Designing a nanobody against a TetR-like domain

The target is a TetR-like C-terminal domain-containing protein from Micromonospora, possibly just one domain of it.

Target sequence: TAWRDYARRHPGRYPAAQRVPDPADPEHVAAGRRALDTVYAILRGYGLTGDAAVDAARLFRSAVHGFITLEAAGGFGLPRGIDRSFDQLVAALDTAYRDWRS

Starting nanobody: QVQLQESGGGLVQPGGSLRLSCSASGSLIFLYVMGWYRQALGKQRELVANINILGSTKYIDSVKGRFTISRDNAKNMVYLQMNSLKPEDTAVYFCNARSPTSGGRPDARHYWGQGTQVTVSS

A model of the two together, with the target as the first chain:
């Protein structure tokens, strides 16, 4: 049963920090924790710690989850390359984190 | 933007091992699905392995059990450990990054390194 839960999951669609872990699947819980730790480590590289890092991580989760979810639901119908828009989301996050007011 | 630089290619005997490295630069590169592709002379470029932010990996059947992809997000490095190399593995190997959107659609934007030659010959 646990290995079937592994086979049913598509962990590549969302960053682990945005997926609800399956508590019966210790590898998914561990993977989610590693992804979240990665996000906070990256934010520390921007100088974001404490409460600022929490807010920055929420920005990260909201933007990436929203983009992926809207794309999956067919929400991007205009004739613009979706991967180009994702690159702009990444650039916008980078700018926000470099200029973050703490 | 994303820039990728491979290293670690070379000449090796059948049964030998090589470790390819890819240095990635770019903002928030850990969001991207990182991978290795290869192109043998006269063939189309093919996926070898990829790895997402969760550490979940995918391999083509011909390399399963012999190759291992890994990533170090703190250093923005991606690795391909290649063991039990065969002459059929001879190719130029390319580091790759793509956005995680839509399961890697055929029109997905890819970022590529310049490639590193791996030659397996007796």
């Amino acid at each position: 049963t646990a290995w079937r839960d592994y086979a049913r999951r598509h962990p590549g669609r969302y960053p682990a920090a945005q997926r609800v872990p399956d508590p019966a699947d210790p590898e998914h819980v561990a993977a989610g924790r590693r992804a979240l730790d990665t996000v906070y480590a990256i934010l520390r590289g921007y100088g974001l710690t404490g409460d600022a890092a929490v807010d920055a991580a929420r920005l990260f989760r909201s933007a990436v989850h929203g983009f992926i979810t809207l794309e999956a639901a067919g929400g991007f119908g205009l004739p613009r390359g979706i991967d180009r828009s994702f690159d702009q989301l990444v650039a916008a996050l980078d700018t926000a984190y470099r200029d973050w007011r703490s | 933007q994303v820039q990728l630089q491979e290293s670690g290619g070379g000449l090796v005997q059948p049964g030998g091992s090589l470790r390819l490295s890819c240095s990635a630069s770019g903002s928030l590169i850990f969001l991207y699905v990182m991978g290795w592709y290869r192109q043998a002379l006269g063939k189309q470029r093919e996926l070898v392995a990829n790895i997402n932010i969760l550490g979940s990996t995918k391999y083509i059947d011909s390399v399963k059990g012999r190759f291992t992809i890994s990533r170090d997000n703190a250093k923005n490095m991606v690795y391909l450990q290649m063991n039990s190399l065969k002459p059929e593995d001879t190719a130029v190997y390319f580091c790759n990054a793509r956005s995680p959107t839509s399961g890697g659609r055929p029109d997905a934007r890819h970022y590529w390194g310049q490639g590193t030659q791996v030659t397996v010959s007796s």

The site is mostly helical. It combines hydrophobic target residues such as Ile42, Phe60, Phe67 and Phe86 with the acidic Glu71, Asp83 and Asp87, plus a loop around Gln18.

All structures and outcomes here are computed predictions, unverified by measurement. Numbering is sequential along each chain, with no antibody scheme. Each mutant of the binder is compared with the baseline, the best design so far. The starting design has no reliable pose.

1. How do S99Y and T101F in CDR3 affect predicted binding? Result: They enhance it, and a pose emerges. Tyr99 rests against target Asp83, Phe86 and Asp87, hydrogen-bonding to the last, while Phe101 meets target Phe67, Glu71, Ile82 and Phe86. The rings probably cover hydrophobic surface that serine and threonine cannot. Both are kept.

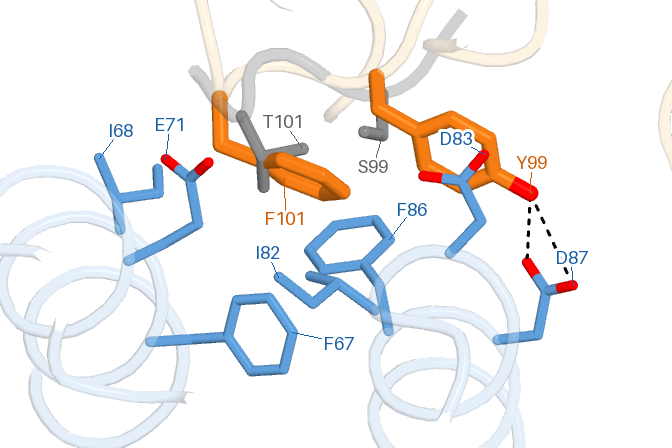
S99Y and T101F near target Phe67, Phe86 and Asp87, with old side chains gray, new ones orange and target residues blue. In every panel, a dashed line is a polar contact in that particular model; the text follows the consensus of the predictions, so the two can differ.

2. Do L28W in CDR1 and I53M in CDR2 strengthen predicted binding? Result: Yes. In a shifted pose, Trp28 retains leucine's contacts with target Tyr46 and Val90, trades Leu93 for Ile42, Phe60 and Tyr97, and hydrogen-bonds to Tyr46. Its broad ring seems to suit this hydrophobic patch. Met53 only grazes the target. Both join the baseline.

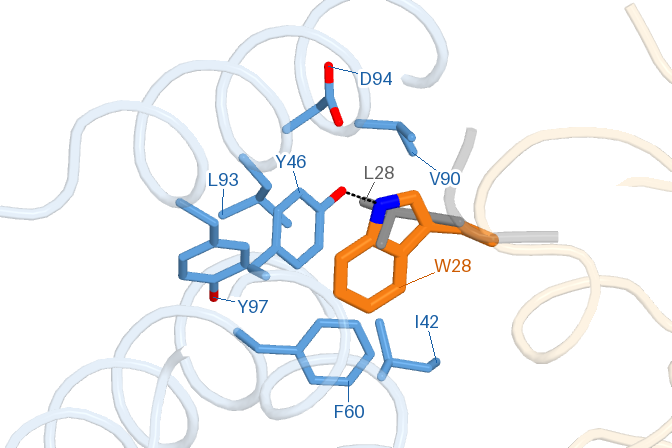
L28W among target Ile42, Tyr46, Phe60 and Tyr97.

3. Weaker or stronger: the binder with W28D and F101V? Result: Much weaker in the model, with no dependable pose. Two aromatic contacts disappear together. Aspartate is costly to bury and valine has little reach, so either could be responsible.

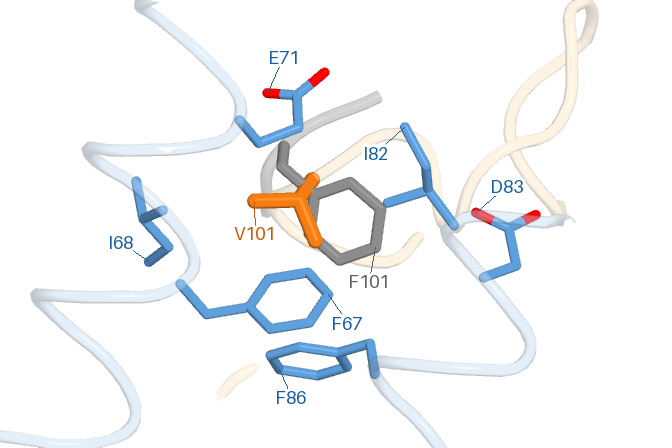
F101V laid onto the baseline pose, near target Phe67, Ile82 and Phe86.

4. Say we introduce Y99F and S102D. Is a gain, a loss or no real change predicted? Result: A large loss, and the pose becomes uncertain. Phe99 lacks the hydroxyl for bonding to target Asp87. Asp102 replaces a serine with no stable contact and brings negative charge toward an acidic surface. Both may hurt.

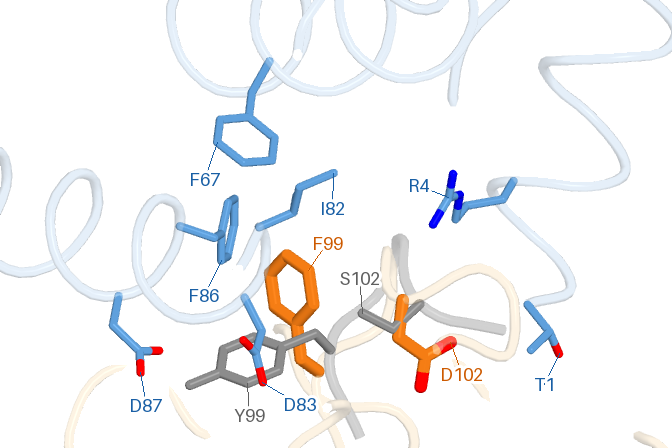
Y99F and S102D with target Asp83, Phe86 and Asp87.

5. What do F30I, L54Q and G104R do to predicted binding? Result: They enhance it. Phe30 lay against target Ala35, Thr38, Val39, Ile42 and Phe60, whereas Ile30 touches only Thr38. Gln54, like the leucine before it, merely brushes the target, and Arg104 makes no lasting contact. Elsewhere, binder Met53 reaches target Phe60 and binder Arg109 meets target Asp83. The mutated residues' own contacts do not explain the gain. All three carry forward.

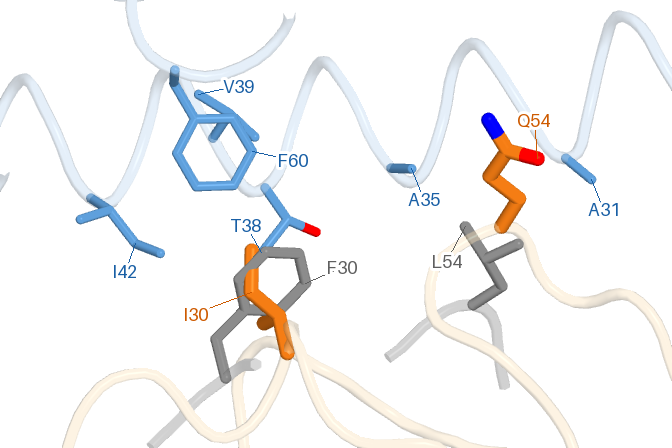
F30I and L54Q near target Ala31, Ala35 and Thr38.

6. Do Y99N and F101L give stronger predicted binding? Result: No, it weakens sharply and no pose is reliable. Asparagine preserves polarity and leucine hydrophobicity, but both give up rings that lay against target Phe86, suggesting that size and shape matter.

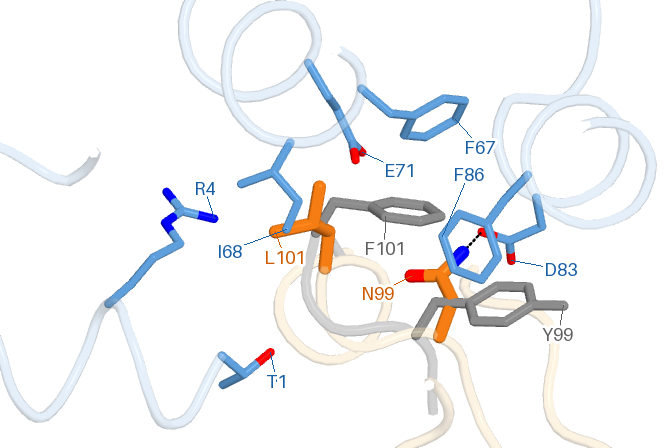
Y99N and F101L near target Phe67, Asp83 and Phe86.

7. Weaker or stronger: the mutant with V33E, S56R and Y99V? Result: Weaker, as modelled. Positions 33 and 56 make no persistent contact before or after. Val99 still touches target Phe86 but loses Asp83 and the bond to Asp87, a plausible cause. The shifted pose also brings binder Arg109 near the like-charged target Arg84.

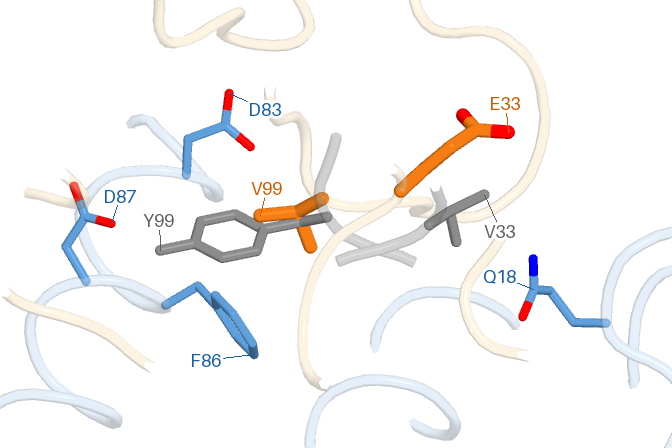
V33E and Y99V with target Gln18, Phe86 and Asp87.

8. Suppose we make Q54L and R109Y. What change in binding is expected? Result: A loss. Leu54 settles against target Ala31. Tyr109 touches target Ile82 and Asp83 but gives up arginine's salt bridge to Asp87 and its backbone bond to Asp83. Positive charge probably suits this acidic patch better.

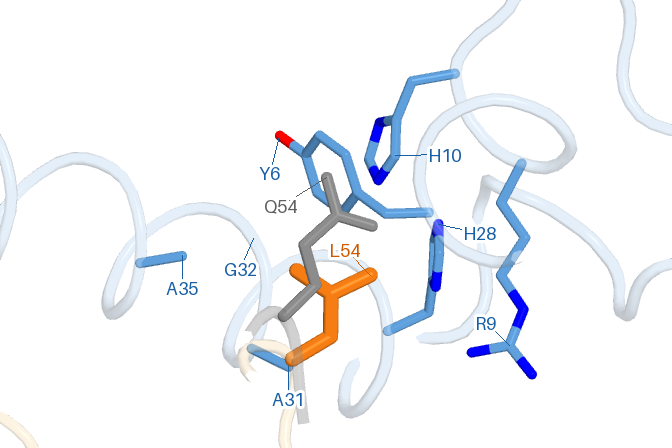
Q54L near target Ala31 and Ala35.

9. What is the predicted consequence of S102N? Result: Enhanced binding, although Ser102's hydrogen bond to target Asp83 goes and Asn102 forms no regular contact. The benefit may be indirect: as the pose shifts, binder Ile30, Lys58 and Phe101 gain contacts with target Ala35, Ala17 and Ile68, respectively. This becomes the baseline.

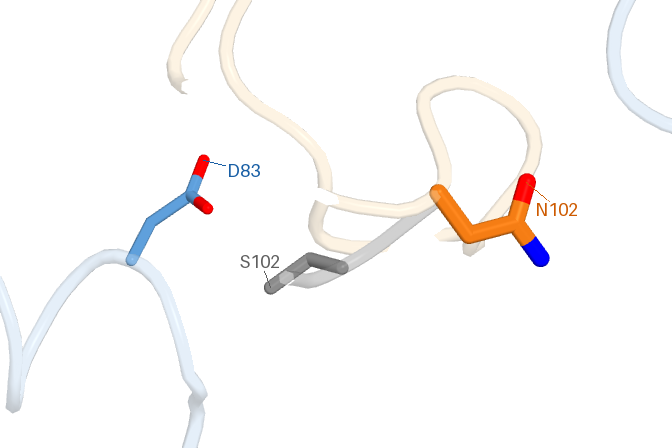
S102N beside target Asp83.

10. Do Y59D, Y99A and N102Y improve predicted binding? Result: No, it weakens greatly. Position 59 stays clear of the target, and Tyr102 gains target Pro15, Ala17 and Ile68. Ala99, however, keeps only target Phe86. Losing Tyr99's grip on the aspartates may outweigh the new packing.

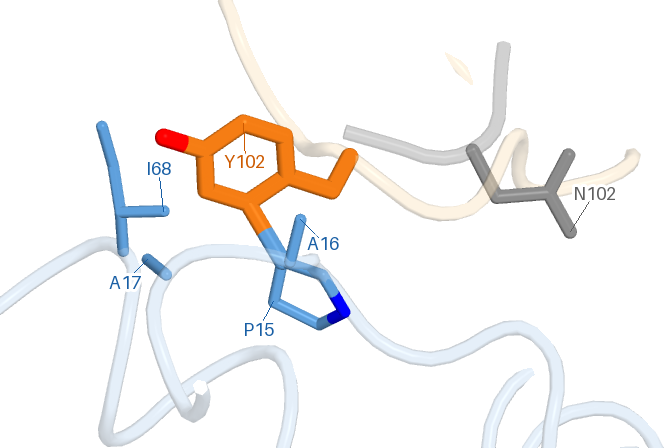
N102Y near target Pro15, Ala17 and Ile68, with the old binder laid onto the new pose.

11. Weaker or stronger: the binder with I30F and F101S? Result: Far weaker, by prediction. Phe30 recovers its broad contacts, but Ser101 offers just a hydrogen bond to target Glu71 where a ring touched Phe67, Ile68, Glu71, Ile82 and Phe86. That lost packing is the likelier cause.

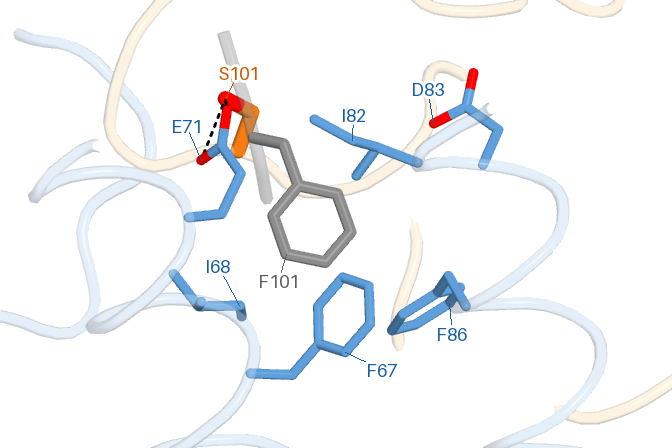
F101S among target Phe67, Glu71, Ile82 and Phe86.

12. Say we engineer in N52G and Y99F. Does the model show a gain, a loss or no real change? Result: A large loss, with a different pose. Gly52 drops a faint contact with target Gln18. Phe99 retains target Phe86 but loses Asp83 and Asp87. The hydroxyl again looks important, though glycine could also loosen CDR2.

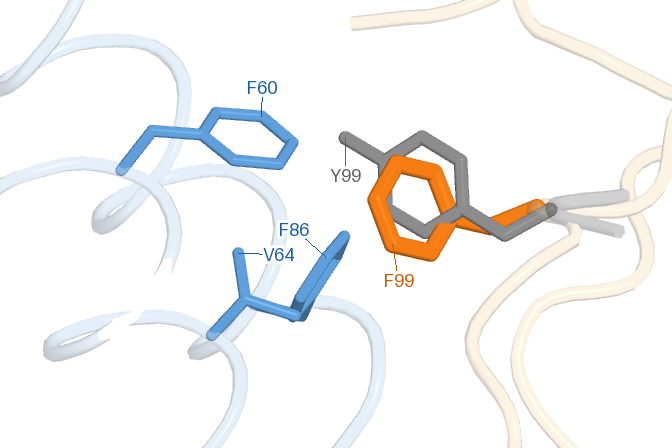
Y99F near target Phe60, Val64 and Phe86, with the old binder laid onto the new pose.

13. How does Y59D alone affect predicted binding? Result: It is essentially unaltered, and the baseline stands. Neither residue at this CDR2 position holds the target. This suggests that the other two mutations drove the loss in mutant 10.

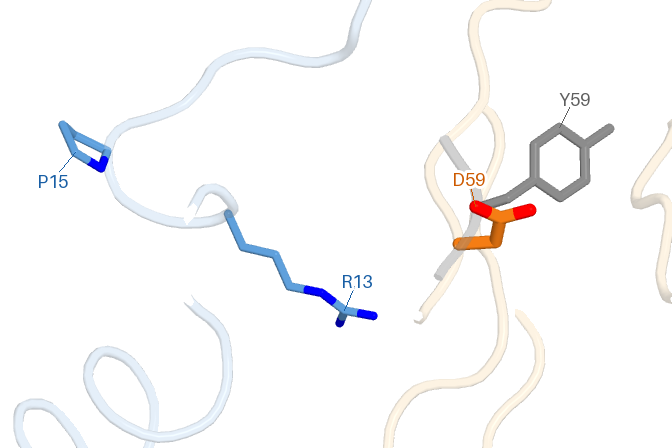
Y59D with target Arg13 and Pro15.

14. Does T57N in CDR2 strengthen predicted binding? Result: No, it roughly matches the baseline, which stays. Thr57's backbone bond to target Gln18 disappears, as does binder Lys58's contact with target Ala17. These contacts seem dispensable, or are offset by a new bond from binder Asp107 to target Ile82's backbone.

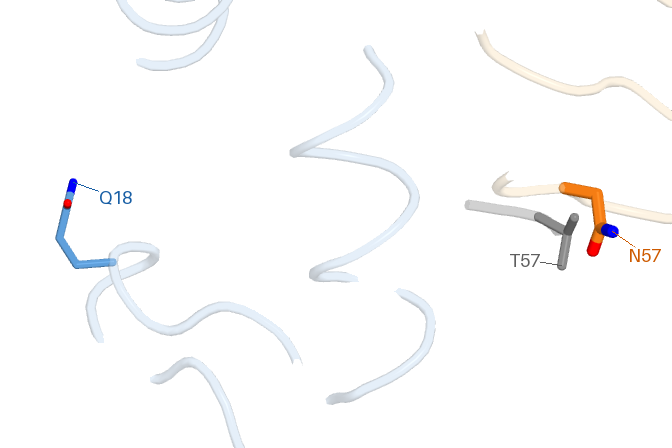
T57N beside target Gln18.

15. Weaker or stronger: the binder with P100W? Result: Much weaker in the model. Pro100 touches target Ile68. Trp100 adds target Val64 and Phe86, but binder Leu31 loses those same two partners. The bulky ring probably displaces Leu31, and CDR3 may also miss proline's rigidity.

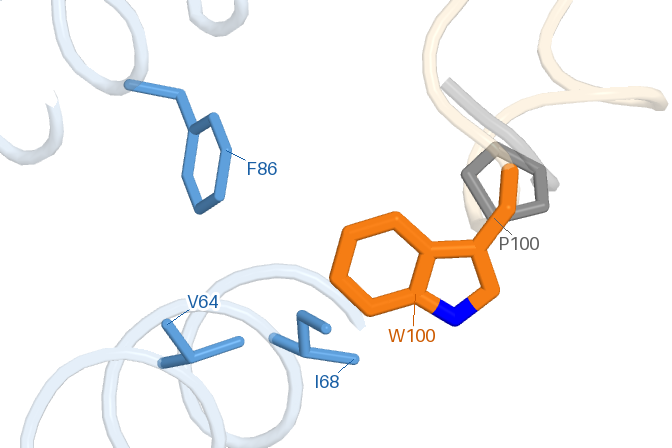
P100W near target Val64, Ile68 and Phe86, with the old binder laid onto the new pose.

16. Suppose we make K58R and R109D. What is expected of binding? Result: A large loss. Arg58 lets go of target Ala17, and Asp109 forfeits all of arginine's contacts with target Asp83 and Asp87. The charge reversal is the stronger suspect, since earlier mutants lose the Ala17 contact at little predicted cost.

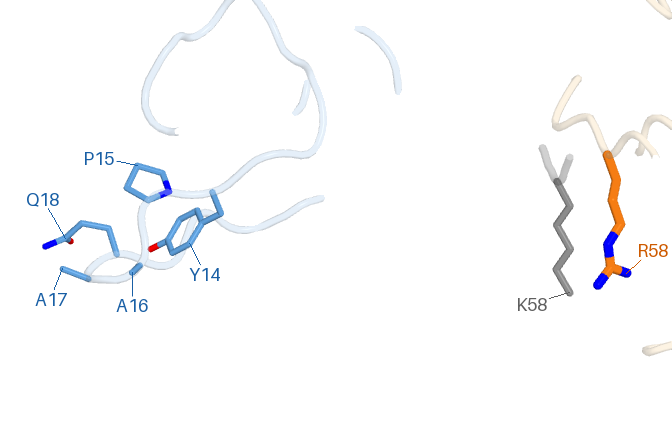
K58R near target Ala17 and Gln18.

17. What do R98H, R104G and P106A do to predicted binding? Result: They reduce it greatly. None of these CDR3 positions steadily contacts the target before or after, so direct contacts offer no explanation. The loop may change shape, as binder Arg105 loses its salt bridge to target Asp83.

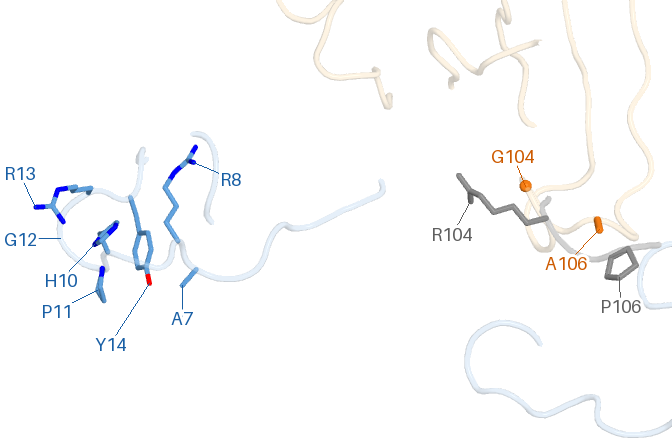
R104G and P106A with target Arg8, Pro11 and Arg13.

18. Do W28Y, N102T and R109M bring stronger predicted binding? Result: No, it falls steeply and no trustworthy pose remains. Position 102 had no stable contact to lose. Tyrosine may fill the patch around target Phe60 less well than tryptophan, and methionine cannot form a salt bridge with target Asp87.

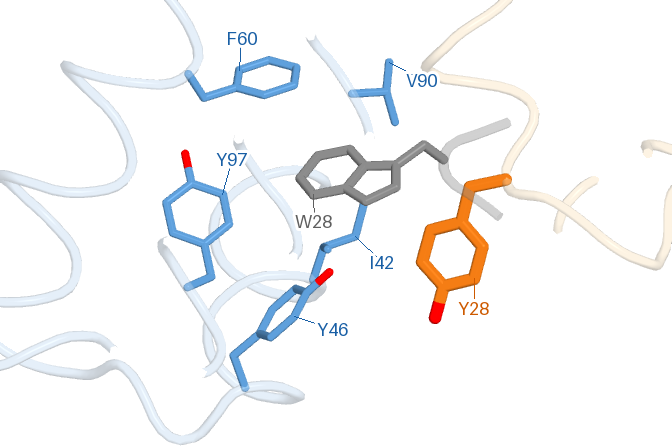
W28Y laid onto the baseline pose, near target Ile42, Tyr46 and Phe60.

The best design is mutant 9, carrying L28W, F30I, I53M, L54Q, S99Y, T101F, S102N and G104R. It has a confidently modelled interface and is predicted to bind far better than the start.

Final nanobody: QVQLQESGGGLVQPGGSLRLSCSASGSWIILYVMGWYRQALGKQRELVANINMQGSTKYIDSVKGRFTISRDNAKNMVYLQMNSLKPEDTAVYFCNARYPFNGRRPDARHYWGQGTQVTVSS

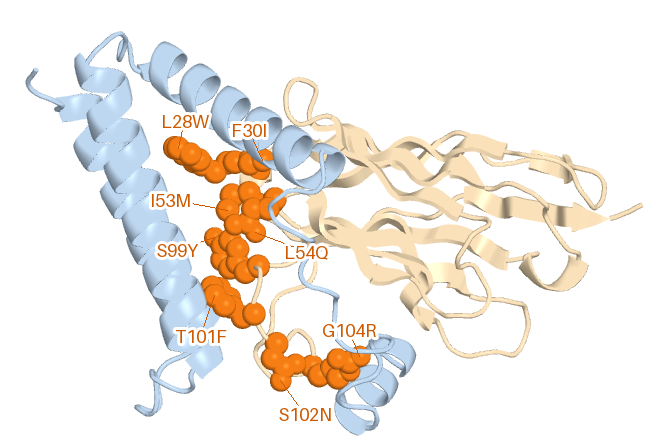
The final complex, with the target pale blue, the binder pale orange and side chains that differ from the start as orange spheres.

What does this target want from a binder? The predictions favor three aromatic anchors, although none is tested alone. Trp28 covers the hydrophobic patch around target Ile42 and Phe60 and bonds to Tyr46. Phe101 packs among target Phe67, Ile68, Ile82 and Phe86. Tyr99 supplies both a ring for target Phe86 and a hydroxyl for Asp87.

Around these, the predictions favor binder Arg105 and Arg109 facing target Asp83 and Asp87, a compact proline at 100 that leaves room for binder Leu31, and asparagine over serine at 102. Binder positions 57 and 59 appear tolerant. The changes to avoid are shrinking the anchors, removing positive charge near the target's aspartates and adding bulk that displaces existing contacts.